The target was FliT, a flagellar chaperone for FliD from Shewanella, with the sequence: MTSQQSALAQVNQDVAATLAALANTPSEDVNSDDLVSKLQELSLQRQNILDVLLADETLTDVSFWQEQWQLTQTFSQGAIEARDHRQSLLHAGRQTTRHINMYQSIDDNR

The starting binder was a 114-residue nanobody: DVQLQESGGGLVQAGGSLRLSCAASGSISNFLAMGWWRQAPGKEREFVARITSGGTTYLADSVKGRFTISIDSAENTLALQMNRLKPEDTAVYYCFALAENRYWGQGTQVTVSS

Computed backbone of the complex, before any changes:
């Protein structure tokens, strides 16, 4: 396993763990913002490693690429679900903030 | 079960341009990479260009500055813009996609006359 393949394996584990943590964060916890930022950083890192490996014409192992393709689909779906869950929580918080702002603010709140 | 269909090949004079297209049966946003290889008569198939799902492009040294690879998500197609064509660019051009397997098109002939 090359150093780039080892880095990919570690990033894959970190993405999976971060997605799992996001799925288990049910509230407007400050930690969910940190987890979203971490997921974004890991996703960029993962794509950069994949780009390097894709340029290597000697890496022809079918099972390796099948695994990465499957993980990409899984991570993309998990990220979509985490975004949608977070957006639902922000909508609930935004509604509460809007009612407070309507009573307390004259015209320029947000 | 990806099916790939190339189009846009043909005969062109040296210095001219062609645009190859590759239509895919599945969403190209789901692939790890797509690209083009070519094979001239009596030669081994050689790499031309690749674009990854992240949008990073790779081109063979022999075509850098002349060829551009791109994805049209709305049409679900891969394109290869070939400018300043030379007789040595004459080949059958193959579209490929990398998903759970490597998939190849049937090829399209490009012939550059002097």
């Amino acid at each position: 396993m090359t150093s780039q393949q080892s880095a990919l394996a570690q990033v894959n584990q970190d993405v999976a763990a971060t997605l799992a943590a996001l799925a288990n964060t049910p509230s407007e916890d400050v930690n969910s913002d940190d987890l979203v930022s971490k997921l974004q950083e890991l996703s960029l890192q993962r794509q950069n490693i994949l780009d390097v490996l894709l340029a290597d014409e000697t890496l022809t192992d079918v099972s390796f690429w099948q695994e990465q393709w499957q993980l990409t689909q899984t991570f993309s779906q998990g990220a979509i679900e985490a975004r949608d869950h977070r957006q639902s929580l922000l909508h609930a918080g935004r509604q509460t903030t809007r009612h407070i702002n309507m009573y307390q603010s004259i015209d320029d709140n947000r | 079960d990806v099916q790939l269909q190339e189009s846009g090949g043909g005969l062109v004079q040296a210095g001219g341009s062609l645009r190859l297209s590759c239509a895919a049966s599945g969403s190209i946003s789901n692939f790890l990479a797509m690209g083009w290889w070519r094979q001239a008569p009596g030669k081994e198939r050689e790499f031309v260009a690749r674009i990854t799902s992240g949008g990073t492009t790779y081109l063979a040294d022999s075509v850098k500055g002349r060829f551009t690879i791109s994805i049209d998500s709305a049409e679900n197609t891969l394109a290869l813009q070939m400018n300043r064509l030379k007789p040595e660019d004459t080949a059958v051009y193959y579209c490929f996609a990398l998903a759970e397997n490597r998939y190849w098109g049937q090829g399209t002939q490009v012939t550059v006359s002097s």

The site lay on the target's helices. The nanobody's CDR2 loop gathered around target D51, L54 and A55, while CDR1 and CDR3 met target W65, W69 and nearby glutamines. Numbering runs sequentially along each chain and follows no antibody scheme. All structures and binding effects here were computed, so experiments might show something different. Each mutant was made from the best design so far, called the parent, and compared with it.

As a variant of the starting design, L98V was predicted to be a weaker binder. Binder L98, in CDR3, had rested against target W65, and with valine no reliable binding pose emerged. Valine is shorter and branches closer to the backbone, so it may have failed to reach the tryptophan ring.

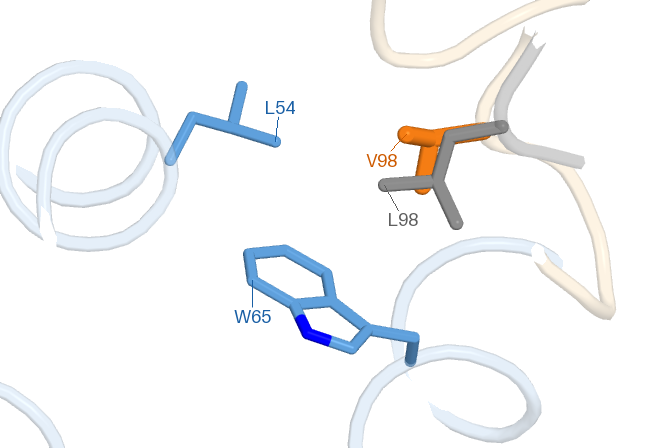
L98V beside target L54 and W65, with the old side chain in gray, the new one in orange and target residues in blue. Only one of the repeated predictions is pictured each time, with dashes for its possible hydrogen bonds; the text follows the consensus of the predictions, so the two can differ.

With R102E in CDR3, the modelled binder appeared to hold the target more tightly. The arginine had only grazed target L59 and W65, and the glutamate made no lasting contact, but neighbouring binder N101 gained a hydrogen bond to target Q66. The benefit was probably indirect, perhaps through the way the loop settled. This mutant became the parent.

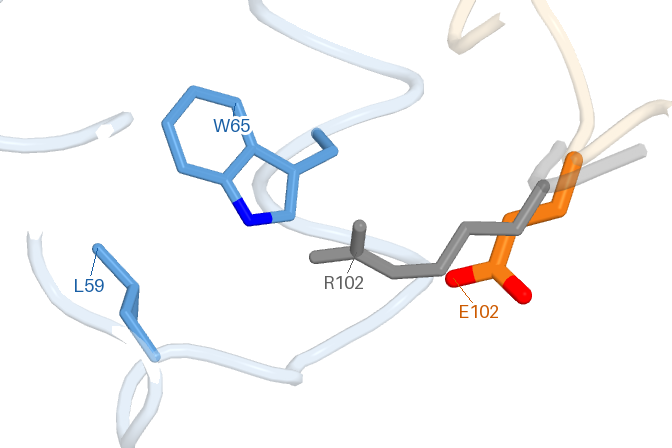
R102E shown with target L59 and W65.

According to the prediction, the R50P mutant bound far worse than the parent. Binder R50, in CDR2, had formed a salt bridge with target E57, and the mutant could not be placed with confidence. Proline removes the charge and restricts the backbone, and either could explain the loss.

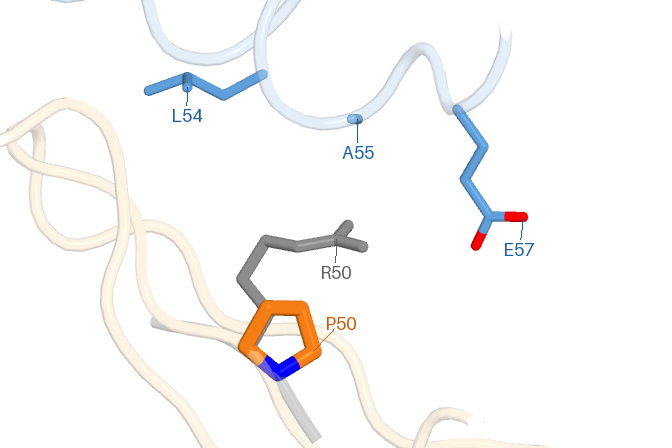
R50P overlaid on the parent's pose, with target L54, A55 and E57.

With N30G and E100P installed, the binder was expected to be far inferior. Binder N30 in CDR1 and E100 in CDR3 had used their backbones to hydrogen-bond to target W69 and Q66, respectively, and E100 also lay against W69. No convincing pose remained. Glycine loosens a backbone and proline lacks an amide hydrogen, so either mutation could have disturbed these bonds.

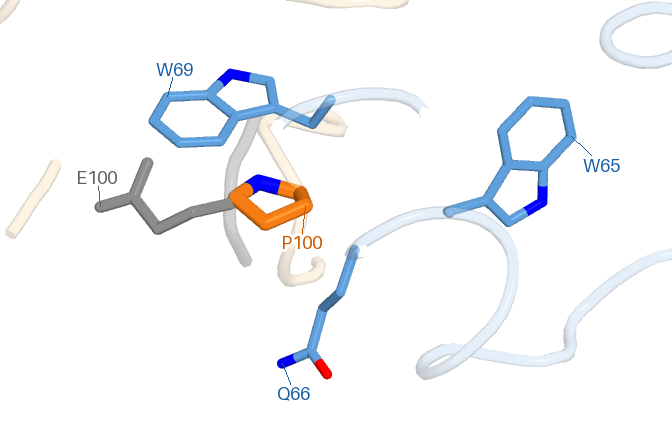
E100P shown with target W65, Q66 and W69.

The mutant carrying S29A and L98V was computed to bind much less tightly than the parent. Binder position 29, in CDR1, had no stable contact before or after. At position 98, valine lost the leucine's contact with target W65, and the binder shifted on the target. This echoed the result for L98V alone, although S29A may have added to the damage.

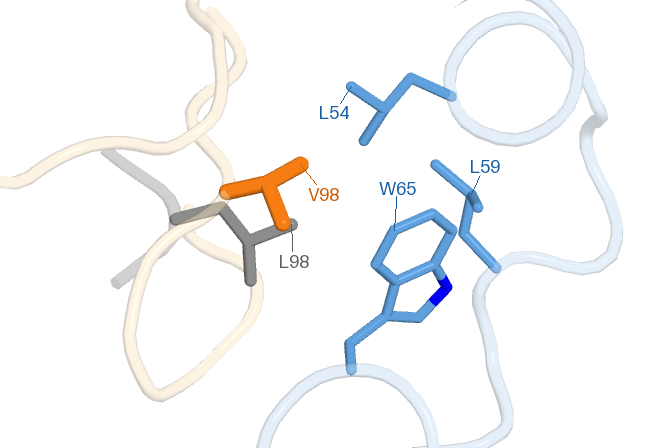
L98V shown with target L54, L59 and W65.

As a variant of the parent, the N30Q and G54E double mutant was predicted to be a much weaker binder. Binder N30 had made its backbone bond to target W69, while G54 in CDR2 had just brushed target Q47 and D51. The mutant had no dependable pose. A glutamate near D51 could bring both crowding and charge repulsion, but this pair alone could not assign the blame.

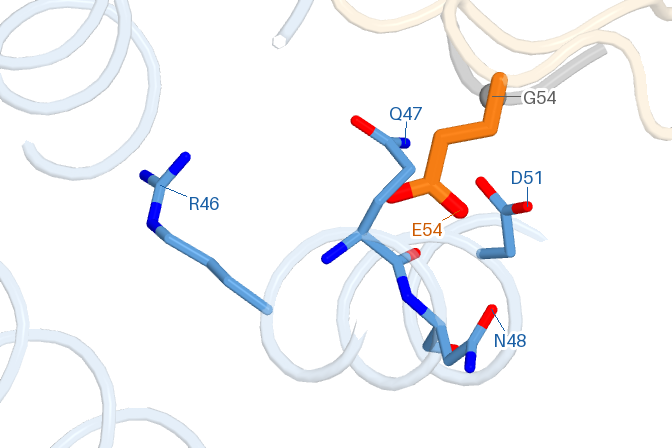
G54E overlaid on the parent's pose, with target R46, Q47, N48 and D51.

With A99T in CDR3, the binder appeared in the model to bind less tightly. Both alanine and threonine sat against target W69, so the contacts did not explain the drop. A larger, branched side chain may have been harder to accommodate between the loop and the ring.

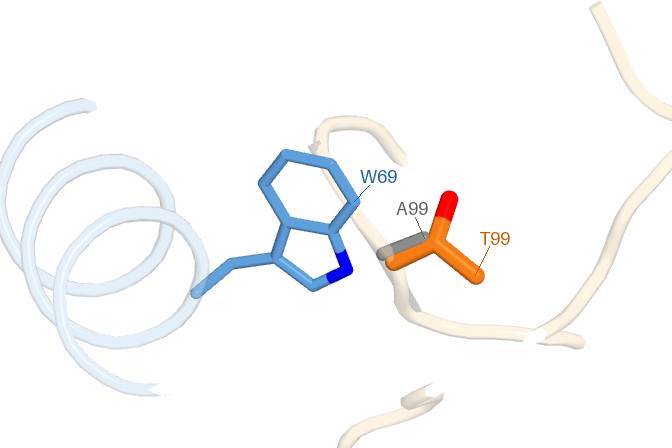
A99T beside target W69.

According to the prediction, the mutant with N30Q and S53A bound better than the parent. Binder Q30 kept the backbone bond to target W69. In CDR2, alanine gave up the serine's hydrogen bond to target Q47 and left only a light touch, while binder N101 lost its bond to target Q66. These contacts offered no reason for the gain. Both mutations were carried forward alongside R102E.

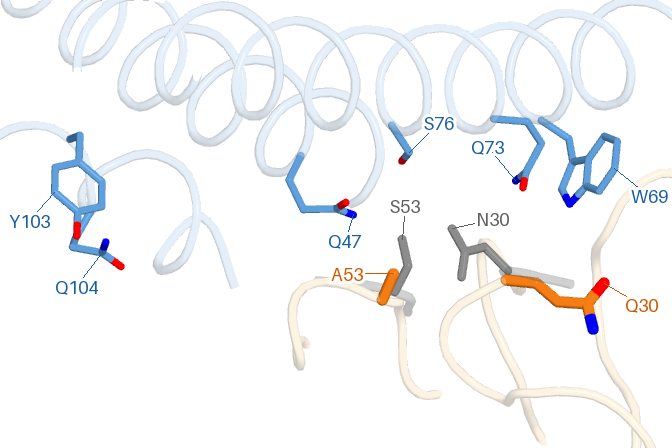
N30Q and S53A shown with target Q47, W69, Q73, S76, Y103 and Q104.

With A99P installed, the binder was expected to be much poorer. Binder A99 had leaned on target W69, whereas the proline mutant found no trustworthy pose. Proline's ring limits the backbone's angles, which may have kept CDR3 from taking the shape this surface required.

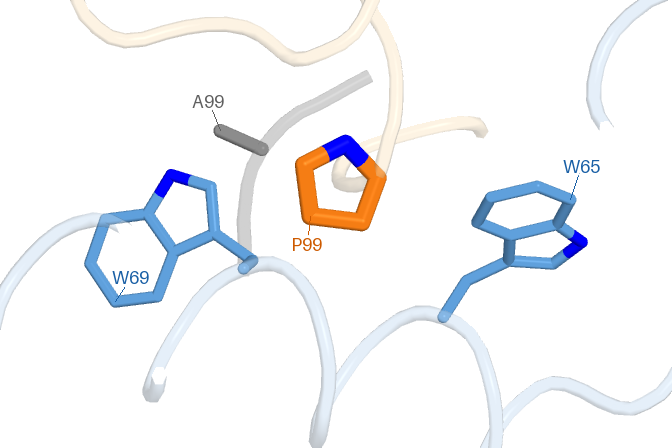
A99P overlaid on the parent's pose, with target W65 and W69.

The mutant combining R50Y and L98F was computed to bind far less tightly than the parent. In this parent, binder R50 hydrogen-bonded to the backbone of target L54, and binder L98 lay against target W65. The mutant's placement was uncertain. Rigid aromatic rings may have fitted poorly where more flexible side chains had served, though the two effects could not be separated.

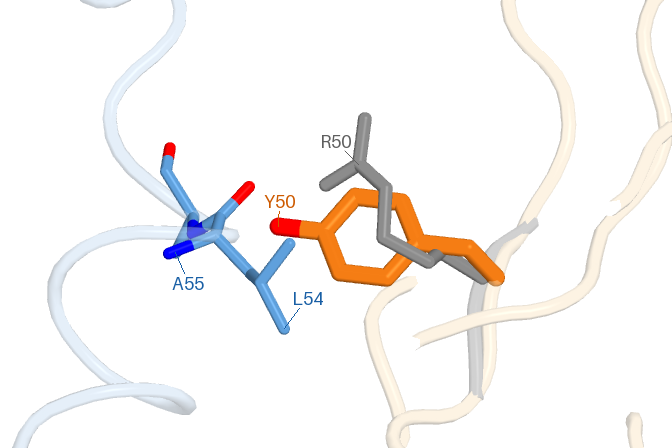
R50Y overlaid on the parent's pose, with target L54 and A55.

As a variant of the parent, the T52R and T56K double mutant was predicted to be a far weaker binder. Both CDR2 threonines had nestled against target D51 and hydrogen-bonded to it, with T52 also touching target L54. Positive charges might seem natural partners for an aspartate, yet no reliable pose emerged. The long side chains probably could not reproduce the close fit of the short, hydroxyl-bearing ones.

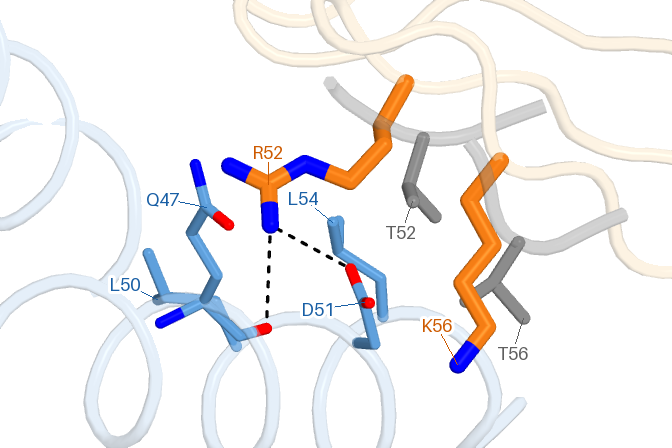
T52R and T56K shown with target Q47, L50, D51 and L54.

With A53S, the modelled binder appeared to bind about as tightly as before. Restoring serine brought back the hydrogen bond to target Q47, and binder L32 gained contact with target Q68. A surface hydrogen bond competes with water and can be worth little. The tie suggested that N30Q had supplied the earlier gain, and that G54E had been the harmful partner of N30Q before that. The parent kept A53.

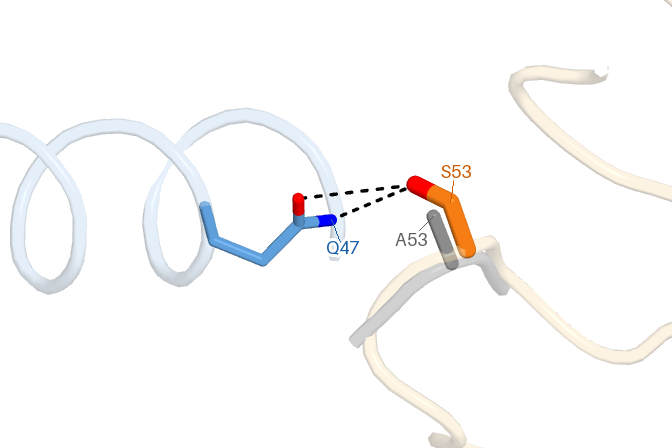
A53S beside target Q47.

According to the prediction, the Y58V mutant bound worse than the parent. Neither the parent's tyrosine nor the valine made a persistent target contact at this CDR2 position, so direct contacts did not account for the loss. The pose did move, however. In the starting design, Y58 had touched target A55 and hydrogen-bonded to the backbone of target D51, so it may have helped orient the binder.

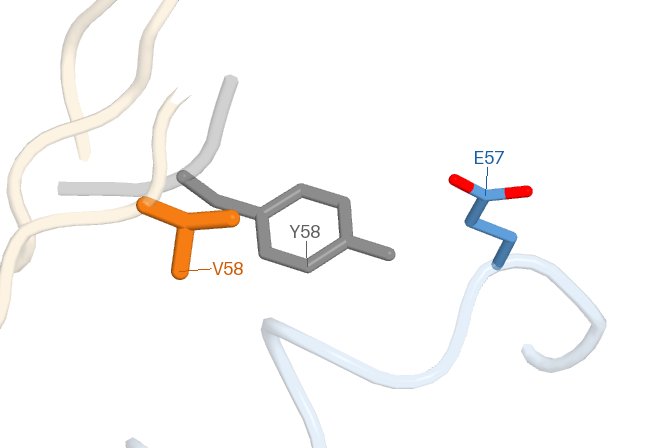
Y58V shown with target E57.

With R50T and T56I installed, the binder was expected to be greatly inferior. The parent's R50 had bonded to the backbone of target L54, and its T56 to target D51, but the mutant could not be positioned reliably. Threonine lacks arginine's reach and isoleucine lacks threonine's hydroxyl, so each mutation plausibly removed a polar anchor from CDR2.

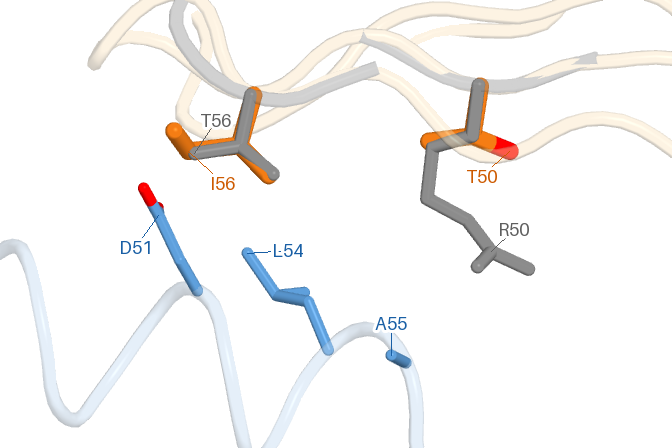
T56I and R50T overlaid on the parent's pose, with target D51, L54 and A55.

The A99G mutant was computed to bind more tightly than the parent. Glycine only skimmed target W69, where alanine had pressed against it, but binder N101 regained its hydrogen bond to target Q66. Together with the threonine and proline results, this suggested that small size or backbone freedom mattered more here than side-chain packing. A99G joined the parent.

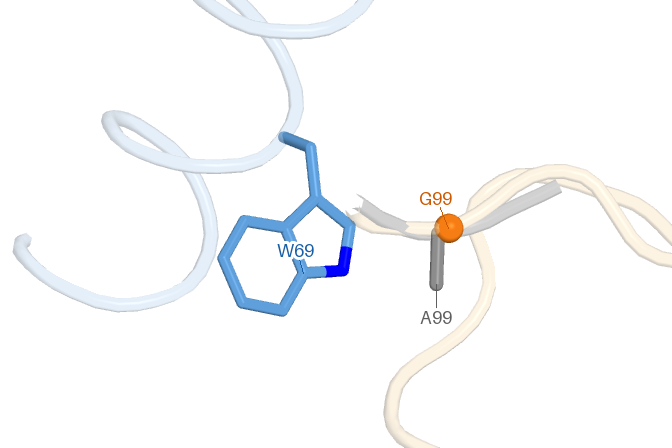
A99G beside target W69.

As a variant of this new parent, the T56L and L98I double mutant was predicted to be a much weaker binder. Leucine at binder position 56 still touched target D51 but lost the hydrogen bond. Isoleucine at position 98 made only glancing contact with target L54 and W65, where leucine had sat firmly on W65. Either loss could have mattered, and the second showed how differently two isomers can pack.

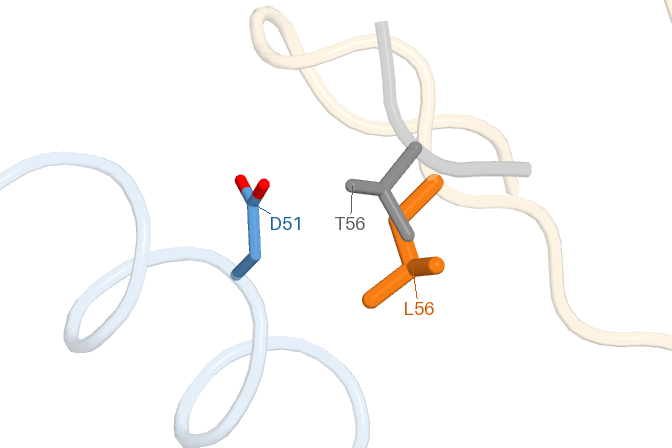
T56L beside target D51.

With E100I, the binder appeared in the model to bind far less tightly. Binder E100 had lain along target W69 while its backbone bonded to target Q66, and the mutant had no credible pose. Although isoleucine is hydrophobic enough to suit a tryptophan, its branch next to the backbone may have distorted this part of CDR3.

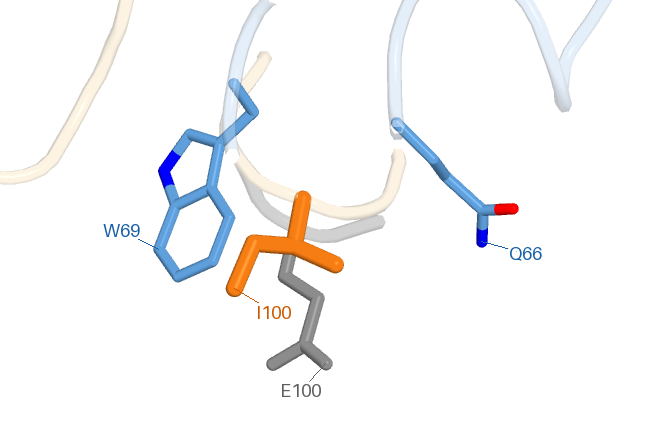
E100I overlaid on the parent's pose, with target Q66 and W69.

According to the prediction, the T56D mutant bound far worse than the parent. The new aspartate stayed against target D51, but it replaced a hydrogen-bond donor with a negative charge close to another. Repulsion and the missing bond probably both contributed.

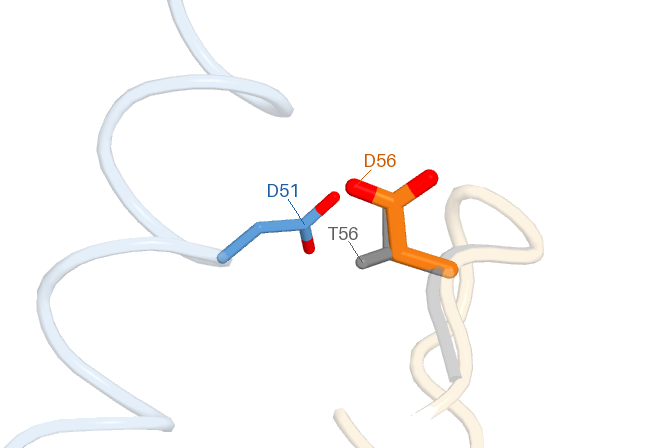
T56D beside target D51.

The best design overall carried N30Q, S53A, A99G and R102E. It was predicted to bind far better than the starting nanobody, and its interface was modelled with confidence. Its sequence was: DVQLQESGGGLVQAGGSLRLSCAASGSISQFLAMGWWRQAPGKEREFVARITAGGTTYLADSVKGRFTISIDSAENTLALQMNRLKPEDTAVYYCFALGENEYWGQGTQVTVSS

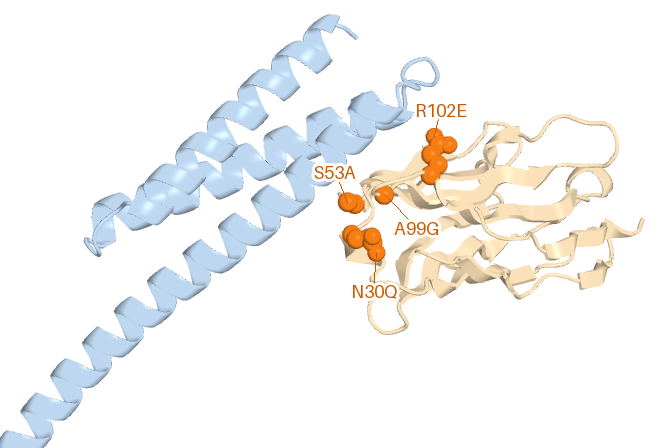
The whole final complex, with the target in pale blue, the binder in pale orange and the side chains that differ from the start as orange spheres.

Against this target, the predictions favored short hydrogen-bond donors around target D51, supplied by binder T52 and T56. Nearby, they favored the long R50 and the aromatic Y58, which in the final design bonded to the target backbone at L54 and D51, respectively. Target W65 was best served by leucine at binder position 98. Binder L32 lay against both target tryptophans and A33 against target L54, although neither was mutated.

Around target Q66 and W69, the preference seemed to be for loops able to place their hydrogen bonds well: glutamine at binder position 30, glycine at 99 and glutamate at 100, with N101 reaching Q66. Glutamate was preferred to arginine at binder position 102 despite making no lasting contact, while position 53 accepted serine or alanine.

The predictions disfavored proline at binder positions 50 and 99, side chains branched next to the backbone at 98 through 100, valine at 58, and negative charge close to target D51. Every mutant that replaced binder R50, T52 or T56 was computed to bind far worse, though most of these carried a second mutation.